Designing a minibinder against a bacterial acyltransferase

A phenylalanine on a loop of this bacterial acyltransferase was the site's most distinctive feature, with side chains from two binder helices gathered around it. The rest of the site ran across several strands and their adjoining loops. The binder was a 63-residue miniprotein of three helices.

Target sequence: MHFKTTNEIIVKRKLGHVGKNVDVRPHVFLSGTKNIFISDNVTIRHECSINAPSGKDTKEGKVYIEDNVLIAQYVIITSNLHQFKNPNIPVSNQSETAKTVRIKKGAWIGARAIILPGVTIGENSIVGAGAVVTKDVPPMAIVGGVPAKLLKYRDSGELE

Starting binder: SFIELMEEAERAVAENKEEETFKKRLYSLLEQYAEENGGQLSEDAMSAIFNSMYMRWKARYLN

Modelled complex:
């Protein structure tokens, strides 16, 4: 089985940065790769999508994935949105939002979560499976739901 | 449920090779979910889902 997405990330589509020990699993879709920055020891599980503005390095709309972040399968992360309310209007003629997304070190993003533009996911926080995150997540927080809300804070022992 | 919505969206990608049929099915799924759930899913979230599924659809059938 060929996993073209992983090979294409390294060969055809250059990330803004990619650190050491980055594991990008099959069928991960990356758009706007010059505006996506991945640090060390990051895992991105299968079928994830990470979308940033296309073209050259932009002032806003970056996606930063810091050290030791785990992103589970089917996660959608976007720093860039085109409004689509009317499918008969071309996307290029609709307003676009670009706001930087930052997933800080040690965060764990649960399967099928959605991270919207402008959101910062705090250090060592956990985003529950299926959560739709519209606002910043504090460090050490566990959030879940649609829209995501604070459920509790992690104990320091959970980091071990 | 939201998980069921996302599973249906993924099925729409897998089952619909014709572009306009796919778009209409995905749009209908999102509208139905929004109607049934009183706007719990913001328009920005629905746009993110639509754009992501459409990008995946293009990668599967056009590339």
């Amino acid at each position: 089985m060929h996993f073209k997405t992983t090979n294409e990330i390294i060969v055809k589509r250059k990330l803004g940065h990619v650190g050491k020990n980055v594991d990008v699993r099959p069928h991960v879709f990356l758009s706007g790769t010059k505006n996506i920055f991945i640090s060390d020891n990051v895992t991105i599980r299968h079928e994830c999508s990470i979308n940033a503005p296309s073209g050259k390095d932009t002032k806003e709309g970056k996606v930063y994935i810091e050290d030791n972040v785990l992103i589970a399968q089917y996660v959608i992360i976007t720093s860039n949105l085109h409004q689509f309310k009317n499918p008969n209007i071309p996307v290029s003629n609709q307003s676009e939002t670009a706001k930087t997304v930052r997933i800080k070190k040690g965060a764990w993003i649960g399967a099928r979560a959605i991270i919207l533009p402008g959101v910062t996911i705090g250090e060592n926080s956990i985003v529950g499976a299926g959560a739709v995150v519209t606002k910043d997540v504090p460090p050490m927080a566990i959030v879940g739901g649609v829209p995501a809300k604070l459920l509790k804070y992690r104990d320091s022992g959970e980091l071990e | 449920s939201f998980i069921e919505l996302m599973e249906e969206a993924e099925r729409a990608v897998a089952e619909n090779k014709e572009e306009e049929t796919f778009k209409k099915r995905l749009y209908s799924l999102l509208e139905q979910y929004a109607e049934e759930n009183g706007g719990q899913l913001s328009e920005d979230a629905m746009s993110a889902i639509f754009n992501s599924m459409y990008m995946r659809w293009k990668a599967r059938y056009l590339n």

Every structure and every effect on binding described here was computed, and none was measured. Each variant was made from the best design so far, called the parent, and compared with it.

1. Arg56→Lys changed a helix 3 residue that formed a salt bridge with the target's Glu47 and hydrogen-bonded to Ser49 and the backbone of His27, Glu47 and Cys48. Predicted affinity increased, and this variant became the parent. Lysine kept the salt bridge and backbone bond to Glu47 and lay against the target's Phe29, while the binder's Glu10 lost its salt bridge to Arg112. A slimmer positive side chain may have fitted better beside the aromatic ring.

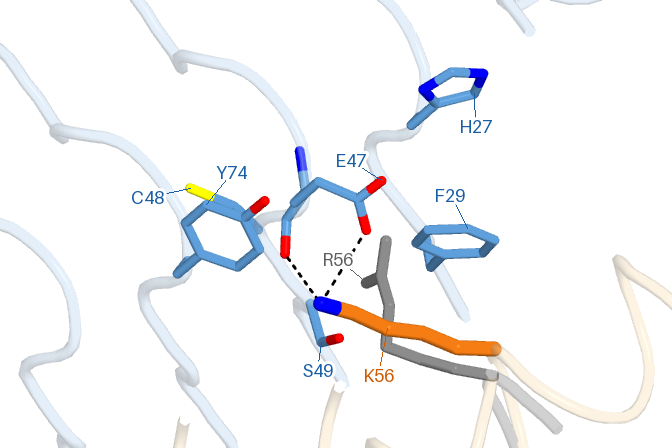
Arg56→Lys near the target's Phe29, Glu47 and Ser49, with the old side chain gray, the new one orange and target residues blue. Throughout, dashed lines are the polar contacts of just the one model drawn; only those that persist from model to model count as bonds in the text.

2. Asn51→Asp added a negative charge to helix 3, where the binder's asparagine only grazed the target's Leu81 and His82. The mutation increased predicted affinity and was kept. Aspartate also brushed the target's Asn51 and Asn80, but such light contacts did not explain the gain.

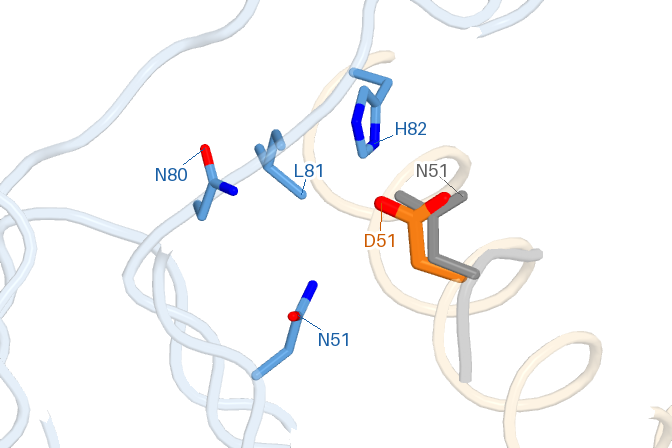
Binder Asn51→Asp beside the target's Asn51, Asn80, Leu81 and His82.

3. Met55→Arg replaced a helix 3 side chain that rested against the target's Phe29, Ser31 and Asn51. Predicted affinity decreased, so methionine stayed. Arginine still reached the two polar residues but lost Phe29, suggesting that nonpolar contact with the ring was what mattered.

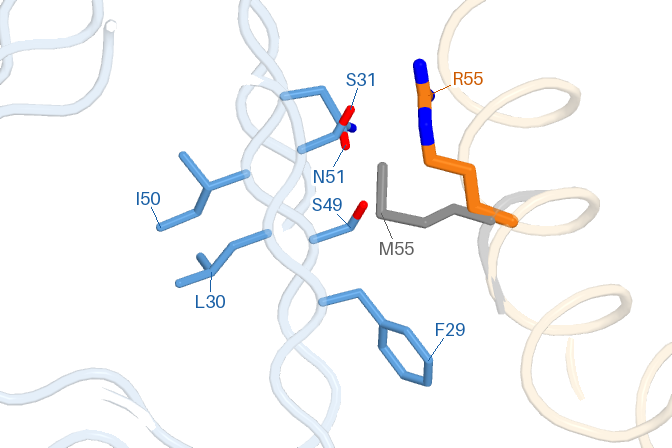
Met55→Arg with the target's Phe29, Ser31 and Asn51.

4. Lys56→Ile put a branched hydrocarbon in place of the lysine that touched the target's Phe29 and paired with Glu47. The result was a large decrease in predicted affinity, and the variant could not be placed reliably on the target. Isoleucine can form neither a salt bridge nor a side-chain hydrogen bond, which probably left Glu47 without a partner.

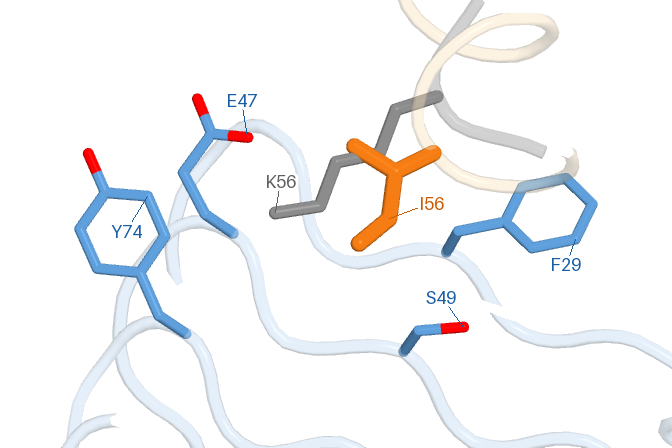
Lys56→Ile near the target's Phe29 and Glu47.

5. Met6→Leu/Leu26→Val/Met46→Lys altered every helix. Met6 lightly touched the target's Ile76 and Arg112, Leu26 had no lasting target contact, and Met46 leaned on Phe84, the loop phenylalanine. Predicted affinity increased, and all three mutations were carried forward. Leu6 and the binder's Ile3 now nestled against Arg112, Lys46 maintained the Phe84 contact, and Val26 stayed off the interface. Closer packing around Arg112 may have helped, though no single mutation could be credited.

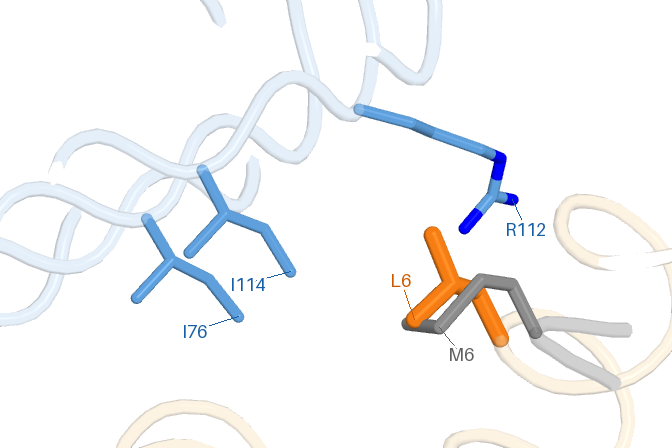
Met6→Leu with the target's Ile76, Arg112 and Ile114.

6. Glu15→Trp/Lys24→Ser/Arg60→Gln removed a charge from each helix. Only Lys24 had met the target, glancing off Pro87 and Asn88. Predicted affinity decreased sharply, and the variant was dropped. No dependable binding pose emerged, and the parent's sparse contacts at these positions did not reveal which change was responsible.

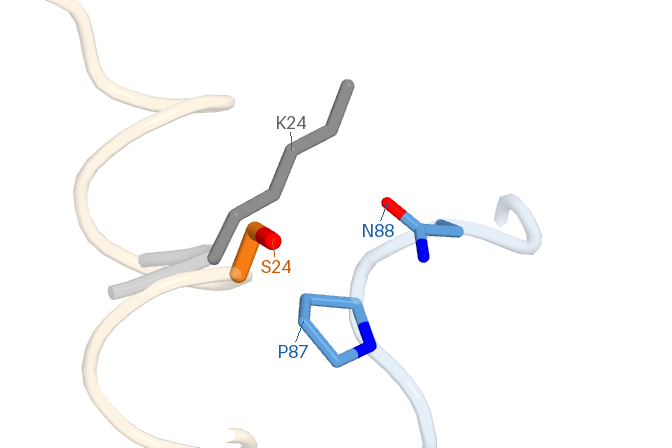
Lys24→Ser near the target's Pro87 and Asn88, with the variant laid onto the parent's pose.

7. Asp44→Ala trimmed a helix 3 residue that sat against the target's Leu81. Predicted affinity was essentially unchanged, and the parent was retained. Alanine only skimmed Leu81 and Leu116, so the aspartate's charge and closer contact apparently contributed little.

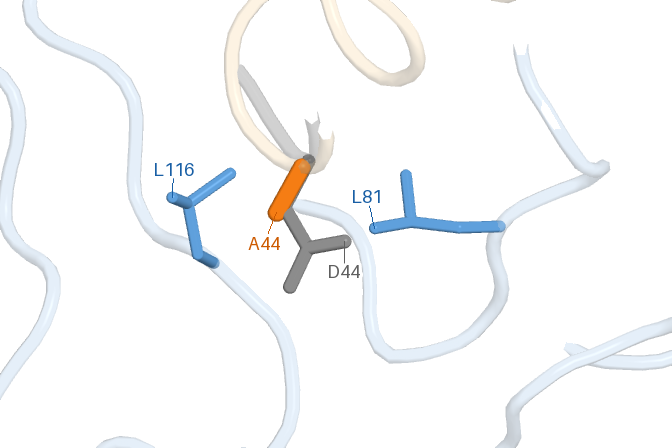
Asp44→Ala beside the target's Leu81 and Leu116.

8. Leu6→Met/Ala14→Arg/Leu30→Ile changed the binder's Leu6, which contacted Arg112, its Ala14, which had no regular target partner, and its Leu30, which pressed on Phe84. A steep decrease in predicted affinity followed. The pose shifted: Ile30 lost Phe84, Met6 moved to Tyr74, and Arg14 found no partner. The binder's Phe2 left the target's Ile114, Val132 and Val146 for Tyr74 and Arg112. Losing that hydrophobic packing probably hurt, but the trigger was not isolated.

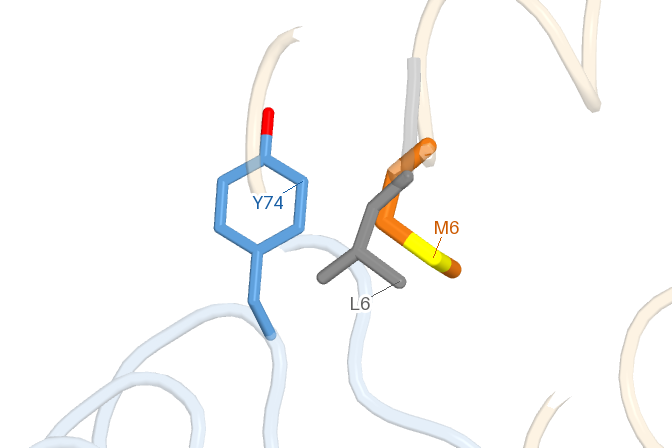
Leu6→Met near the target's Tyr74, with the parent laid onto the new pose.

9. Met55→Gln swapped the methionine lying on the target's Phe29 for a polar side chain of similar length. Predicted affinity decreased greatly. Glutamine made only faint contact with the target's Phe29, Ser31 and Asn51, and the binder shifted, pulling its Tyr27 off Pro87 and its Leu30 off Phe84. As with arginine, a polar tip seemed a poor match for the ring.

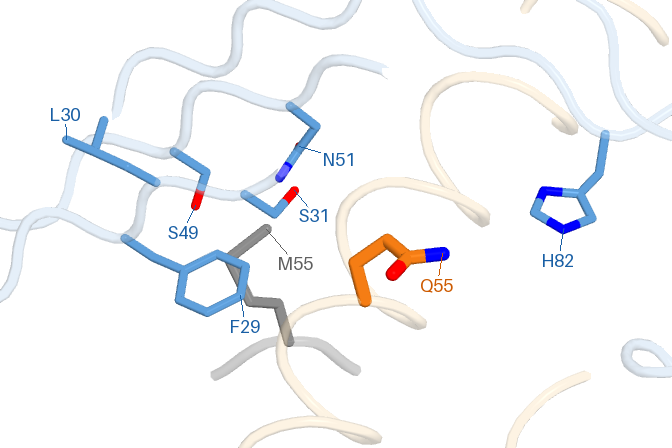
Met55→Gln with the target's Phe29, Ser31 and Asn51.

10. Lys56→Val placed a short, branched side chain where lysine spanned the target's Phe29 and Glu47. This caused a large decrease in predicted affinity and left no trustworthy pose. Together with isoleucine, valine suggested that hydrophobicity could not replace reach and positive charge here. Both also favor helices less than lysine does.

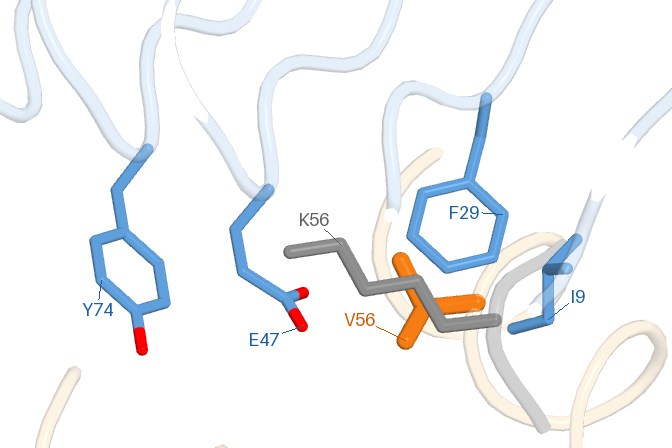
Lys56→Val near the target's Phe29 and Glu47, with the variant laid onto the parent's pose.

11. Lys24→Gln neutralized the helix 2 residue that brushed the target's Pro87 and Asn88. Predicted affinity held steady, and the mutation was not adopted. Glutamine settled against Pro87 without evident benefit, implying that this edge of the interface did not need a positive charge.

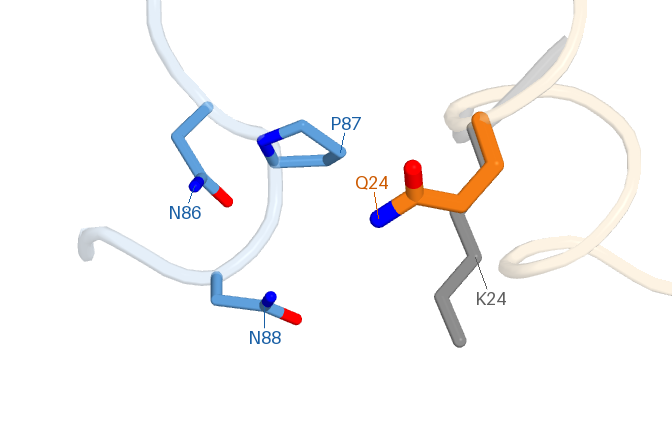
Lys24→Gln beside the target's Asn86, Pro87 and Asn88.

12. Glu18→Asp/Ser28→Gly/Asp44→Ala combined changes at a loop residue and a helix 2 residue, neither in sustained contact with the target, with removal of the aspartate beside Leu81. There was no appreciable change in predicted affinity, and the parent stood. Asp18 and Gly28 remained off the interface, while Ala44 again grazed Leu81 and Leu116, much as it had alone.

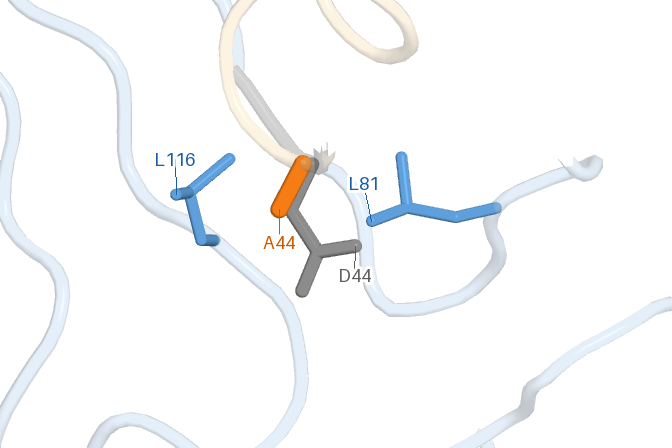
Asp44→Ala in the combined variant, with the target's Leu81 and Leu116.

13. Tyr27→Arg replaced a helix 2 ring that lay along the target's loop from Phe84 to Pro87. Predicted affinity stayed about level, so tyrosine was kept. Arginine touched only Phe84, and the binder's Lys46 lost that ring, but its Asp51 gained a hydrogen bond to the backbone of His82. These changes may have offset each other.

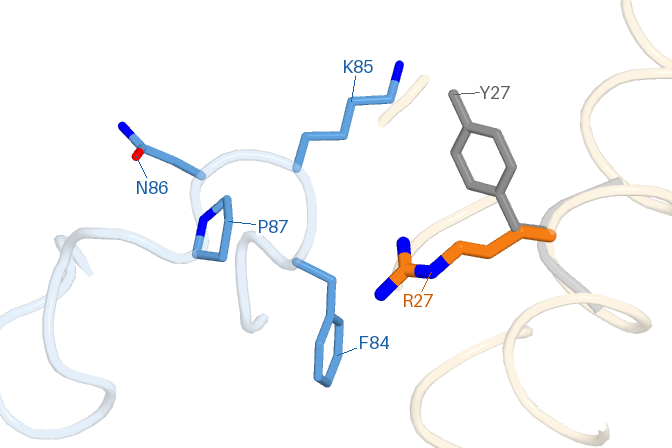
Tyr27→Arg against the target's Phe84, Lys85, Asn86 and Pro87.

14. Tyr27→His tried a smaller ring against the same stretch of target, Phe84 to Pro87. This left predicted affinity much as it was, and the parent was not replaced. Histidine retained only Phe84, while the binder's Ser47 met Leu81 and its Asp51 again bonded to the His82 backbone. All three side chains at position 27 reached Phe84, so contact with the rest of the loop looked dispensable.

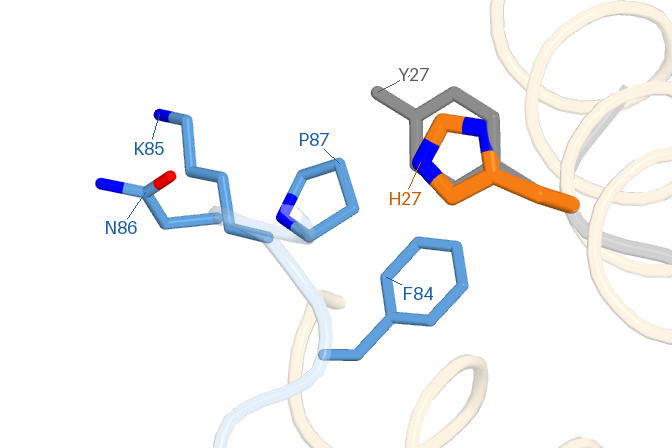
Tyr27→His against the target's Phe84, Lys85, Asn86 and Pro87.

15. Arg60→Asp reversed a charge near the end of helix 3, where arginine had no consistent target contact. Predicted affinity decreased markedly. Aspartate made no lasting contact either, so direct interactions did not explain the loss. Longer-range electrostatics or helix stability might have, and the setback in variant 6 had also involved removing this arginine.

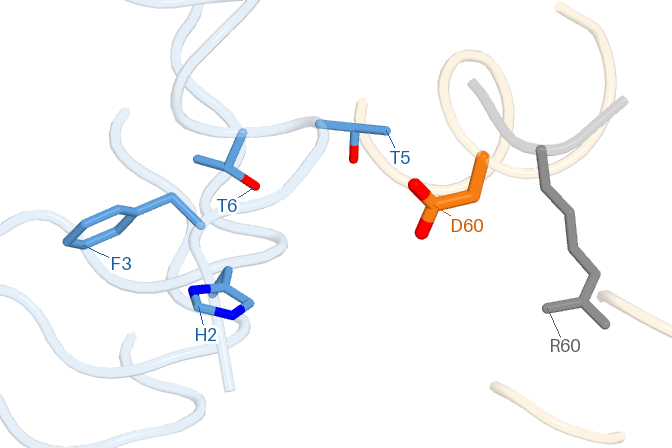
Arg60→Asp with the target's His2, Phe3, Thr5 and Thr6.

16. Glu10→Ile removed a helix 1 glutamate that lay against the target's Tyr74 and near the like-charged Glu47. Predicted affinity decreased by a wide margin. Isoleucine had no stable target contact, and the binder moved, separating its Phe2 from Val146, Leu6 from Arg112 and Tyr27 from Pro87. New contacts with the target's Leu116, Pro117 and Val146 did not compensate. Glutamate may have helped hold the pose despite the nearby negative charge.

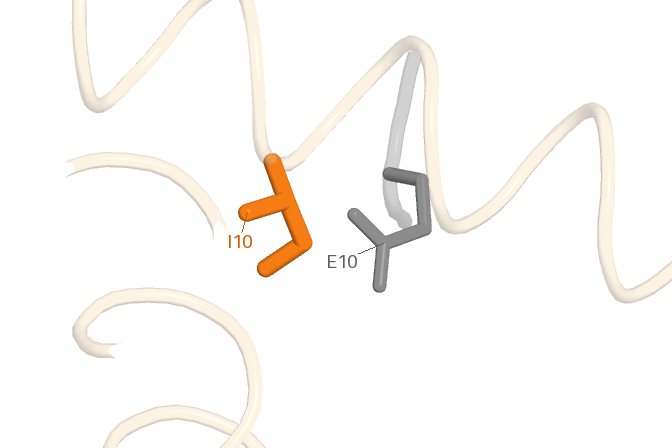
Glu10→Ile with the parent laid onto the new pose, and no target residue close enough to draw.

The best design was variant 5, which carried Met6→Leu/Leu26→Val/Met46→Lys/Asn51→Asp/Arg56→Lys. Its predicted affinity was far higher than that of the starting binder, and its interface was modelled with confidence.

Final binder: SFIELLEEAERAVAENKEEETFKKRVYSLLEQYAEENGGQLSEDAKSAIFDSMYMKWKARYLN

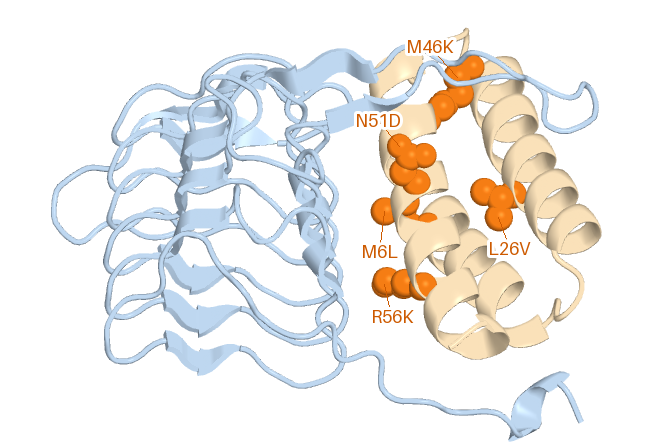
The final complex, with the target pale blue, the binder pale orange and side chains that differ from the start as orange spheres.

Against this target, the predictions favored a long positive side chain at binder position 56, with lysine ahead of arginine, to pair with Glu47. They also favored nonpolar methionine at 55 against the target's Phe29, aspartate over asparagine at 51, and keeping Glu10 and Arg60.

The best model enclosed the target's Phe84 with the binder's Tyr27, Leu30, Glu31, Lys46 and Phe50. It set the binder's Phe2 on the hydrophobic patch of Ile114, Val132 and Val146, and Ile3 and Leu6 against Arg112, although these contacts were not tested one by one. Binder positions 24, 27 and 44 tolerated the single substitutions tried. The changes to avoid, by these predictions, were short branched side chains at 56, polar or charged ones at 55, isoleucine at 10 and a negative charge at 60.